An arginine just beyond a pair of cysteines stood out in the binding site of the target, a thioredoxin domain-containing protein from Thermoprotei. It lay on a helix, with hydrophobic side chains nearby and loops bearing acidic residues to one side. The binder was a 70-residue minibinder that met this surface with two helices and the loop between them. All structures and binding outcomes described here were predicted by computation, and none came from an assay.

Target sequence: MMEDKELLDLLEKIATRIIKQRSSKMEEESVKKIEVDMVGVDSPHGIYIYDPNKDKWVLVRTKGEYFKPDKDGFYVIYFDNTRCPACRIYDLAWYPYVKLIGSGLENTYFIVVLCDWFARECKSEAAKKSFEHYDIHASPTTLLIYVENGEIKDIEKIEGSKPLDKLAEIIDKFIKKHKKS

Starting binder, which served as the first lead: DELERRIAEAAADVDEKTAVLMERFDEVWRTNGGEFTEEEMEAIKEADRAKIRAWNRLIDLLKERRRANQ

The predicted pose of the binder on its target:
Amino acid sequence: MMEDKELLDLLEKIATRIIKQRSSKMEEESVKKIEVDMVGVDSPHGIYIYDPNKDKWVLVRTKGEYFKPDKDGFYVIYFDNTRCPACRIYDLAWYPYVKLIGSGLENTYFIVVLCDWFARECKSEAAKKSFEHYDIHASPTTLLIYVENGEIKDIEKIEGSKPLDKLAEIIDKFIKKHKKS
Amino acid sequence: DELERRIAEAAADVDEKTAVLMERFDEVWRTNGGEFTEEEMEAIKEADRAKIRAWNRLIDLLKERRRANQ
């Protein structure tokens, strides 16, 4: 079956487009991407996308625009605040969920946006603008976005830490809500 | 059962490292009213790195269990 490879290719294309948007200083040099098993307090602020083939979170952008979905599908975005202890507990549900369950979902993309003190002390322009654009004032916050025909059709904001089973239920309900109209 | 024991030990280690991390946050809130010094932030980063290392060990064991069940 080639469906997993097609999903993968889509994720790589999204990451590539985001990188090009950050653009100009990086376009002249090949830059090695930071890849981590878990985005932590010591990780660079920025936008990370989960690559299921590598089973890694790839730092795709630190400068430029906020994270903007640009392909059809589902986006599950964890807004992570380095000074928030609840985020450190939520990590214990989020990372296993994505690795063990979420990675198998069709046309579903997982993102972490890491800042400090929300947008106020964020060292990444792209992450700061993402917190600001989506009006994130609580952490952790998980944003669910559905894109169809190039347009955002639904956004749900889930505030607070969730255990793994509840997180799975919330995401499943959101996907099923849009699977058939 | 030996794999299950190692998984339980790794999970307990993650819990322990997470508790240390939470204690570092609590100390900041108790003593400084939520203002983080560079030393306090570095202590939090160190505790978070320990949690991540413990989590990685747990994930490796869970991957091993998945392979054994295939």

## Mutant F25R

F25R put an arginine in place of Phe25, on the binder's first helix, where the ring had packed against the target's Arg83, Pro85 and Arg88. The replacement was predicted to weaken binding greatly, and it was discarded. The mutant could not be placed reliably on the target. A ring can lie flat against proline and the stems of arginine side chains, whereas a new arginine probably lost that fit and brought positive charge to an already positive patch.

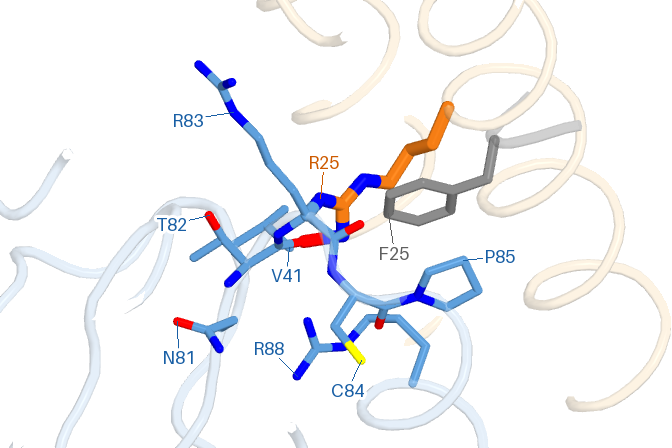
F25R is shown with the target's Arg83, Pro85 and Arg88, with the old side chain in gray, the new one in orange and target residues in blue. Throughout, dashed lines are the polar contacts of just the one model drawn; the text goes by what most predictions agree on, which may be fewer bonds.

## Mutant K45E

K45E reversed the charge of Lys45, on the binder's second helix, which had packed against the target's Asp42 and formed a salt bridge with it. Predicted binding worsened, so the lysine stayed. Glu45 still touched Asp42, but the salt bridge was gone, and losing that attraction was the likely cost.

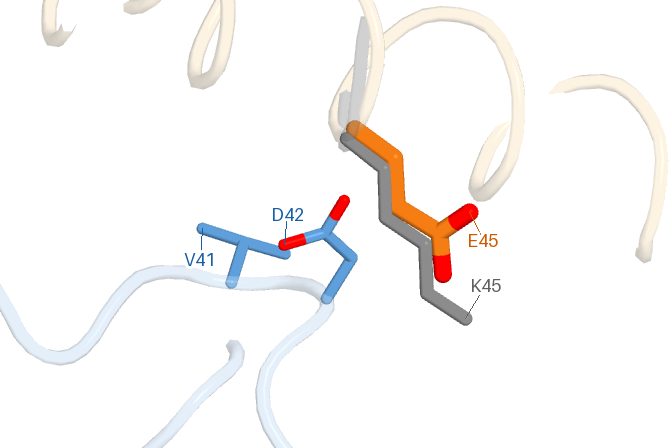
K45E is shown near the target's Val41 and Asp42, with the old binder laid onto the new pose.

## Mutant D48G

D48G removed the side chain of Asp48, on the binder's second helix. The aspartate had rested on the target's Val41 and hydrogen-bonded to its backbone, while lying near the like-charged Asp91. The computed verdict was sharply reduced binding, and the mutant was dropped. No dependable arrangement of the complex emerged. Any relief of repulsion was apparently outweighed by the loss of the hydrogen bond and packing, and glycine may also have loosened the helix.

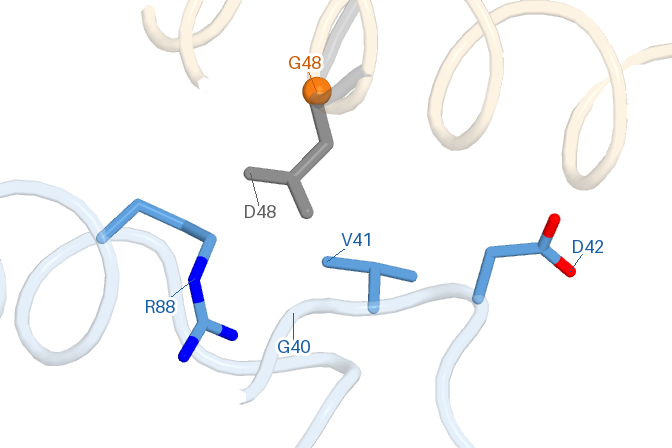
D48G is shown near the target's Gly40, Val41, Asp42 and Arg88, with the mutant laid onto the earlier design's pose.

## Mutant K45M

K45M gave the binder an uncharged side chain of similar length in place of Lys45, the salt-bridge partner of the target's Asp42. Our calculations indicated that it disfavored complex formation, and it was not kept. Met45 packed on Asp42 without pairing with its charge. Farther along the helix, binder Arg66 gained a hydrogen bond to the backbone of target Leu100, while binder Trp55 and Ile59 lost contact with target Tyr95 and Lys99, respectively. Since both glutamate and methionine fell short, the positive charge seemed to be what mattered at position 45.

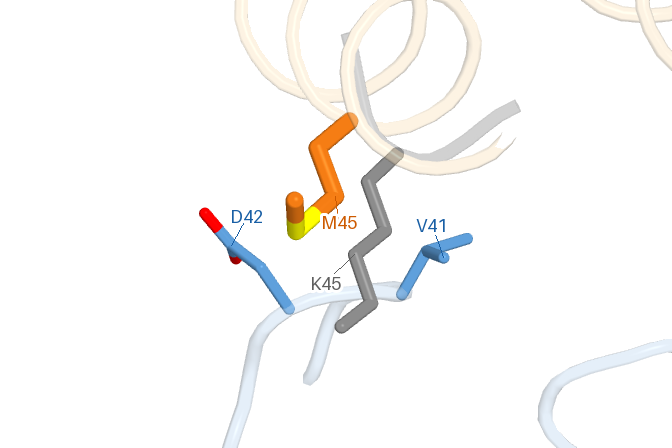
K45M is shown beside the target's Val41 and Asp42.

## Mutant K51R/I59V/R66Q

This mutant changed three residues of the binder's second helix. Lys51 had formed a salt bridge with the target's Asp91 and a hydrogen bond to the backbone of Arg88, close to that residue's positive charge. Binder Ile59 had packed on target Lys99, and binder Arg66 had only grazed target Leu100. Per the model, binding moved neither up nor down to any real extent, and the current lead was retained. Arg51 kept the salt bridge and packed on Arg88 without the hydrogen bond, Val59 still reached Lys99, and Gln66 made no lasting contact. Preserving the charge pair and most of the packing probably sufficed, although opposing effects could have cancelled.

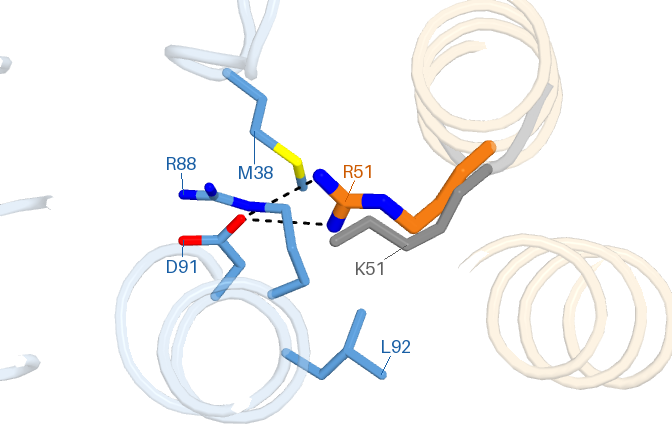
K51R is shown among the target's Met38, Arg88, Asp91 and Leu92.

## Mutant I52V

I52V trimmed one carbon from Ile52, which packed from the binder's second helix onto the target's Met38. The replacement likely disfavored complex formation, and by a wide margin, so it was rejected. The modelled complex had no trustworthy pose. The isoleucine's full reach may have been needed to cover Met38, though that contact hardly explained so large a penalty.

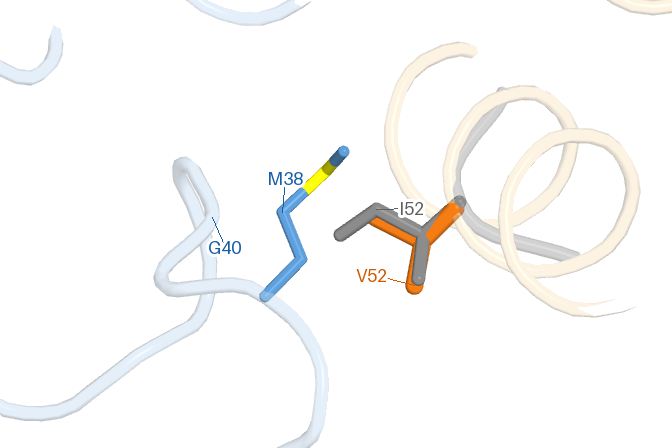
I52V is shown next to the target's Met38 and Gly40.

## Mutant N56R

N56R replaced Asn56, on the binder's second helix, which had packed against the target's Asp37 and hydrogen-bonded to it. It was predicted to have essentially no effect on binding and was not adopted. Arg56 made a salt bridge with Asp37 but also approached the target's Lys56, so the new attraction may have been offset by repulsion.

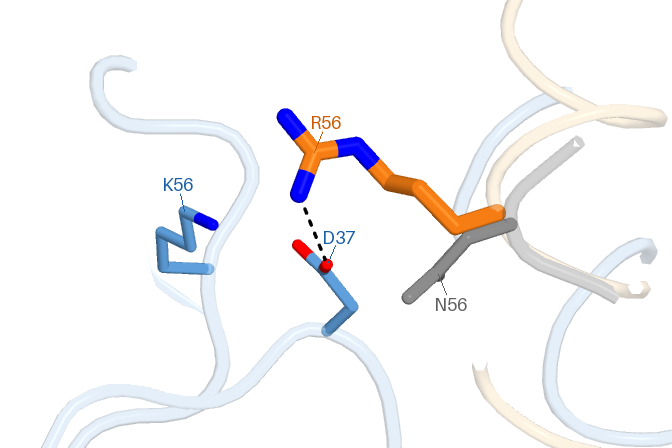
N56R is shown with the target's Asp37 and Lys56.

## Mutant N56Y

N56Y placed an aromatic ring at the same binder position, where asparagine had hydrogen-bonded to the target's Asp37. Computed binding worsened severely, and the asparagine remained. The mutant's position on the target was left uncertain. Size alone was an unlikely cause, since arginine had been tolerated. More plausibly, a rigid ring could not bend to meet Asp37 as a flexible polar side chain could.

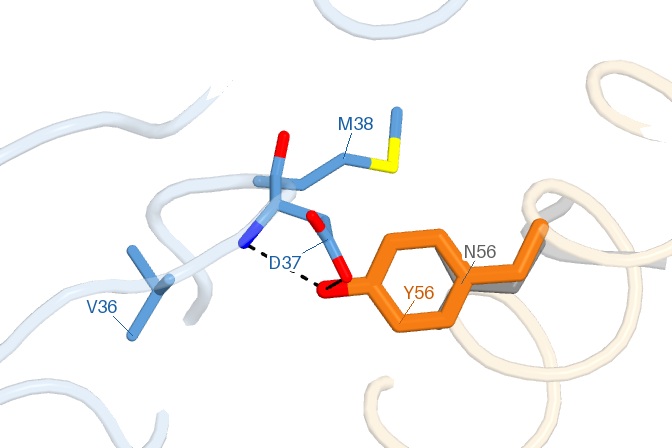
N56Y is shown near the target's Val36, Asp37 and Met38.

## Mutant T31R/M41F/I44L

Thr31, on the binder's first helix, had made no persistent contact with the target. On its second helix, Met41 had packed against target Arg83, and Ile44 against target Val41. The predicted verdict on replacing all three was improved binding, and this mutant became the current lead. Binder Phe41 spread across the target's Val41, Thr82 and Arg83, Leu44 stayed on Val41, and Arg31 remained out of contact. Binder Met22 and Ile59 lost their packing on target Arg88 and Lys99, respectively. The broader coverage by phenylalanine was a plausible contributor, but no replacement was tested alone, so the gain belonged to the set.

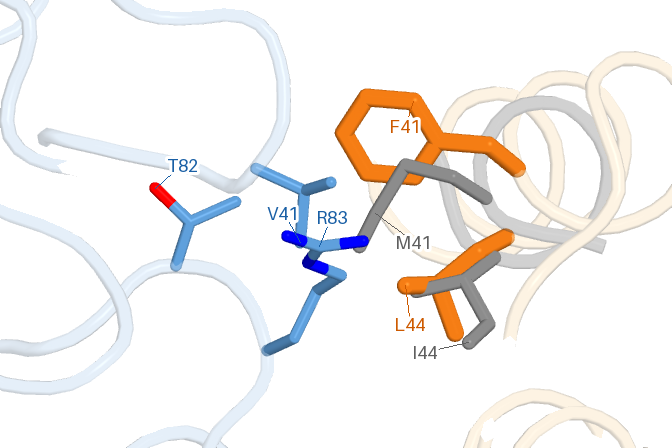
M41F and I44L are shown against the target's Val41, Thr82 and Arg83.

## Mutant K63R

K63R altered Lys63, late in the binder's second helix, which in the current lead formed a salt bridge with the target's Asp55 and packed on Leu100. Our calculations indicated that it favored complex formation, and it was carried forward. Arg63 had the same partners, so the contacts did not account for the gain. Its broad guanidinium group may simply have met the carboxylate with better geometry.

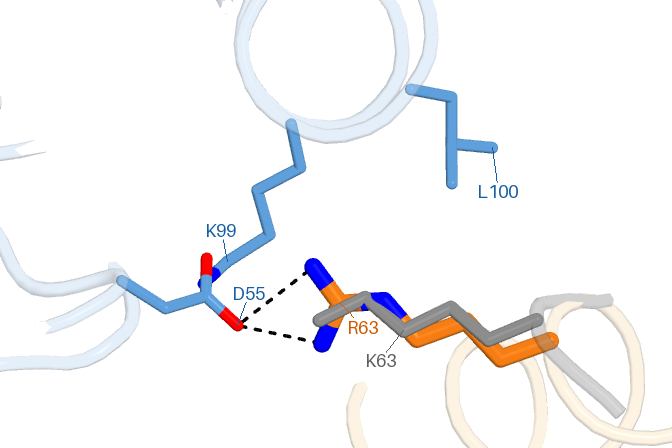
K63R is shown with the target's Asp55, Lys99 and Leu100.

## Mutant L21Y/F25Y/L44F

All three replacements enlarged a binder side chain. Leu21, on the first helix, had packed on the target's Arg88, and Phe25 on Arg83, Cys84, Pro85 and Arg88. Binder Leu44 had rested on target Val41. Per the model, binding moved steeply downward from that of the current lead, which was kept. No credible binding pose was found. The added bulk may have crowded this end of the interface, but the fault could not be assigned to one position.

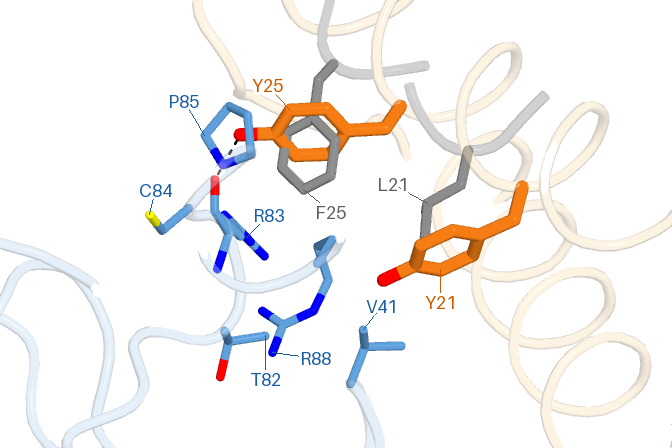
F25Y and L21Y are shown near the target's Val41, the stretch from Thr82 to Pro85, and Arg88.

## Mutant L21I/F25Y/K51Y

Here the binder's Leu21 and Phe25, both lying against the target's Arg88, were replaced along with Lys51, the partner of target Asp91. The combination likely disfavored complex formation strongly and was set aside. Ile21 still packed on Arg88, and Tyr25 added hydrogen bonds to Arg88 and the backbone of target Thr82. Tyr51 kept the backbone hydrogen bond to Arg88 and packed on target Asp91 and Leu92, but could form no salt bridge. Binder Phe41 also lost its hold on Thr82 and Arg83. These losses seemingly outweighed the new hydrogen bonds. F25Y was shared with the previous mutant, making it a suspect, though it was never isolated.

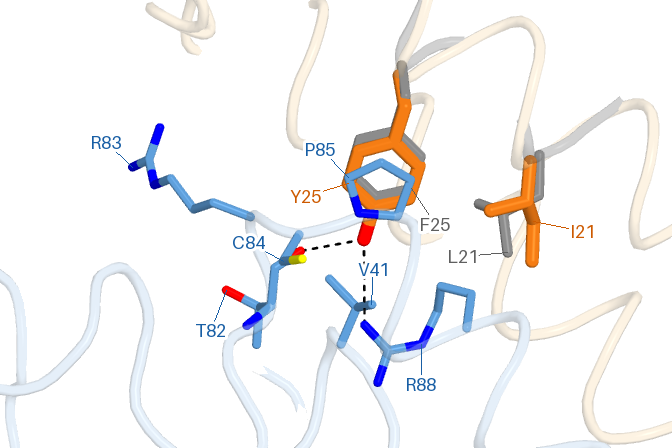
F25Y and L21I are shown beside the target's Val41, the stretch from Thr82 to Pro85, and Arg88.

## Mutant K51R/N56H/R63Q

These replacements changed three polar residues of the binder's second helix. Lys51 had paired with the target's Asp91, Asn56 with its Asp37, and Arg63 with its Asp55. Together they were predicted to weaken binding markedly, and none was retained. The complex could not be modelled with confidence. K51R had been tolerated in an earlier combination, so suspicion fell more on the other two: histidine put a ring at position 56, as tyrosine had, and glutamine removed the charge facing Asp55.

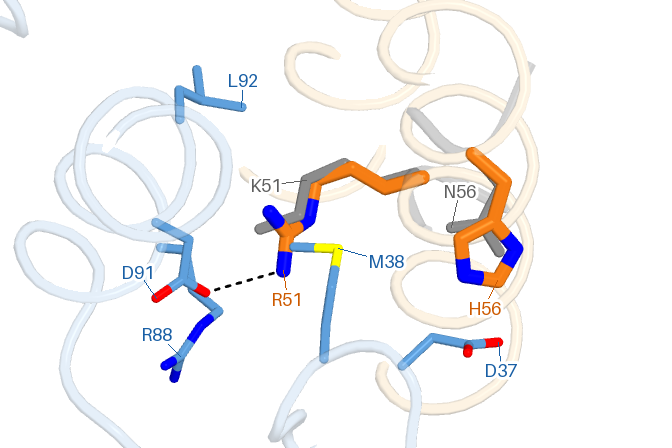
K51R and N56H are shown with the target's Asp37, Met38, Arg88, Asp91 and Leu92.

## Mutant W55L

W55L exchanged Trp55, midway along the binder's second helix, for a smaller aliphatic residue. The indole had packed on the target's Met38, Tyr95, Pro96 and Lys99. Predicted binding improved greatly, and the mutant became the current lead. Leu55 kept Met38 and Pro96, gave up Tyr95 and Lys99, and reached target Leu92, while binder Ile59 gained contact with target Leu100. Leucine probably fitted this hydrophobic patch more snugly and let the helix settle against it.

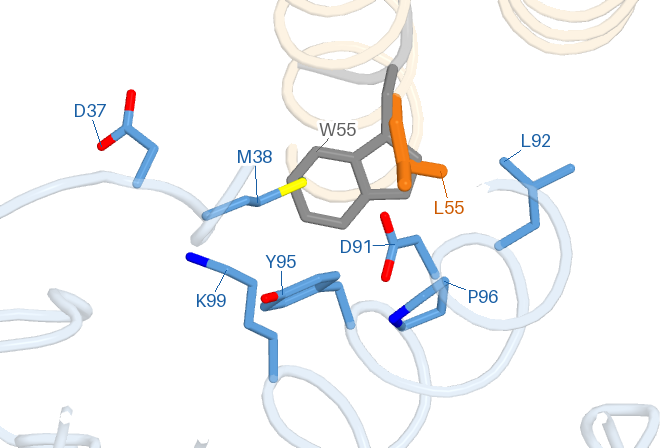
W55L is shown among the target's Asp37, Met38, Asp91, Leu92, Tyr95, Pro96 and Lys99.

## Mutant L21Q

L21Q introduced a polar amide in place of binder Leu21, which packed on the target's Arg88. The computed verdict was roughly unchanged binding, so the leucine stayed. Gln21 also packed on Arg88, although binder Lys51 lost its salt bridge with target Asp91. Position 21 thus seemed not to require a hydrophobic side chain, and that salt bridge may not have been essential by itself.

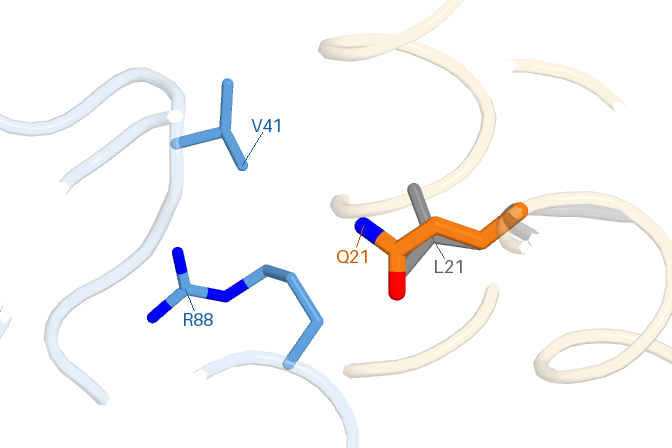
L21Q is shown near the target's Val41 and Arg88.

## The resulting design

The best design overall carried T31R/M41F/I44L/W55L/K63R. It was predicted to bind far better than the starting binder, and its interface was modelled with confidence.

Final sequence: DELERRIAEAAADVDEKTAVLMERFDEVWRRNGGEFTEEEFEALKEADRAKIRALNRLIDLLRERRRANQ

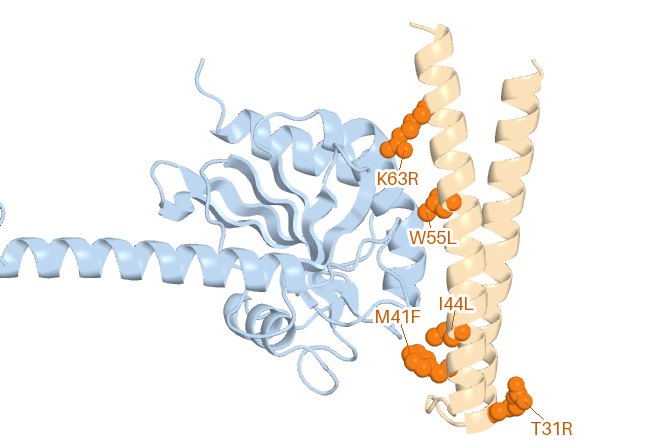
The whole final complex is shown with the target in pale blue, the binder in pale orange and the side chains that differ from the start as orange spheres.

## What the target wants from a binder

The predictions favored well-fitted hydrophobic side chains on two patches. Around the target's Val41, Arg83, Pro85 and Arg88, this meant phenylalanine at binder position 25, with Phe41 and Leu44 supported as part of a set. Over the target's Met38, Leu92 and Pro96, it meant isoleucine at binder position 52 and leucine, rather than tryptophan, at 55.

Among polar contacts, they favored binder Asp48 against the backbone of target Val41, Lys45 opposite target Asp42, and Arg63 opposite target Asp55. Asparagine or arginine at binder position 56 suited target Asp37. Binder position 51 carried a positive charge near target Asp91 in every lead, though its importance was less certain, and position 21 accepted leucine or glutamine.

The predictions argued against arginine at binder position 25, loss of the positive charge at 45, glycine at 48, valine at 52 and tyrosine at 56. Combinations that included tyrosine at 25 also fared poorly, even when they added hydrogen bonds.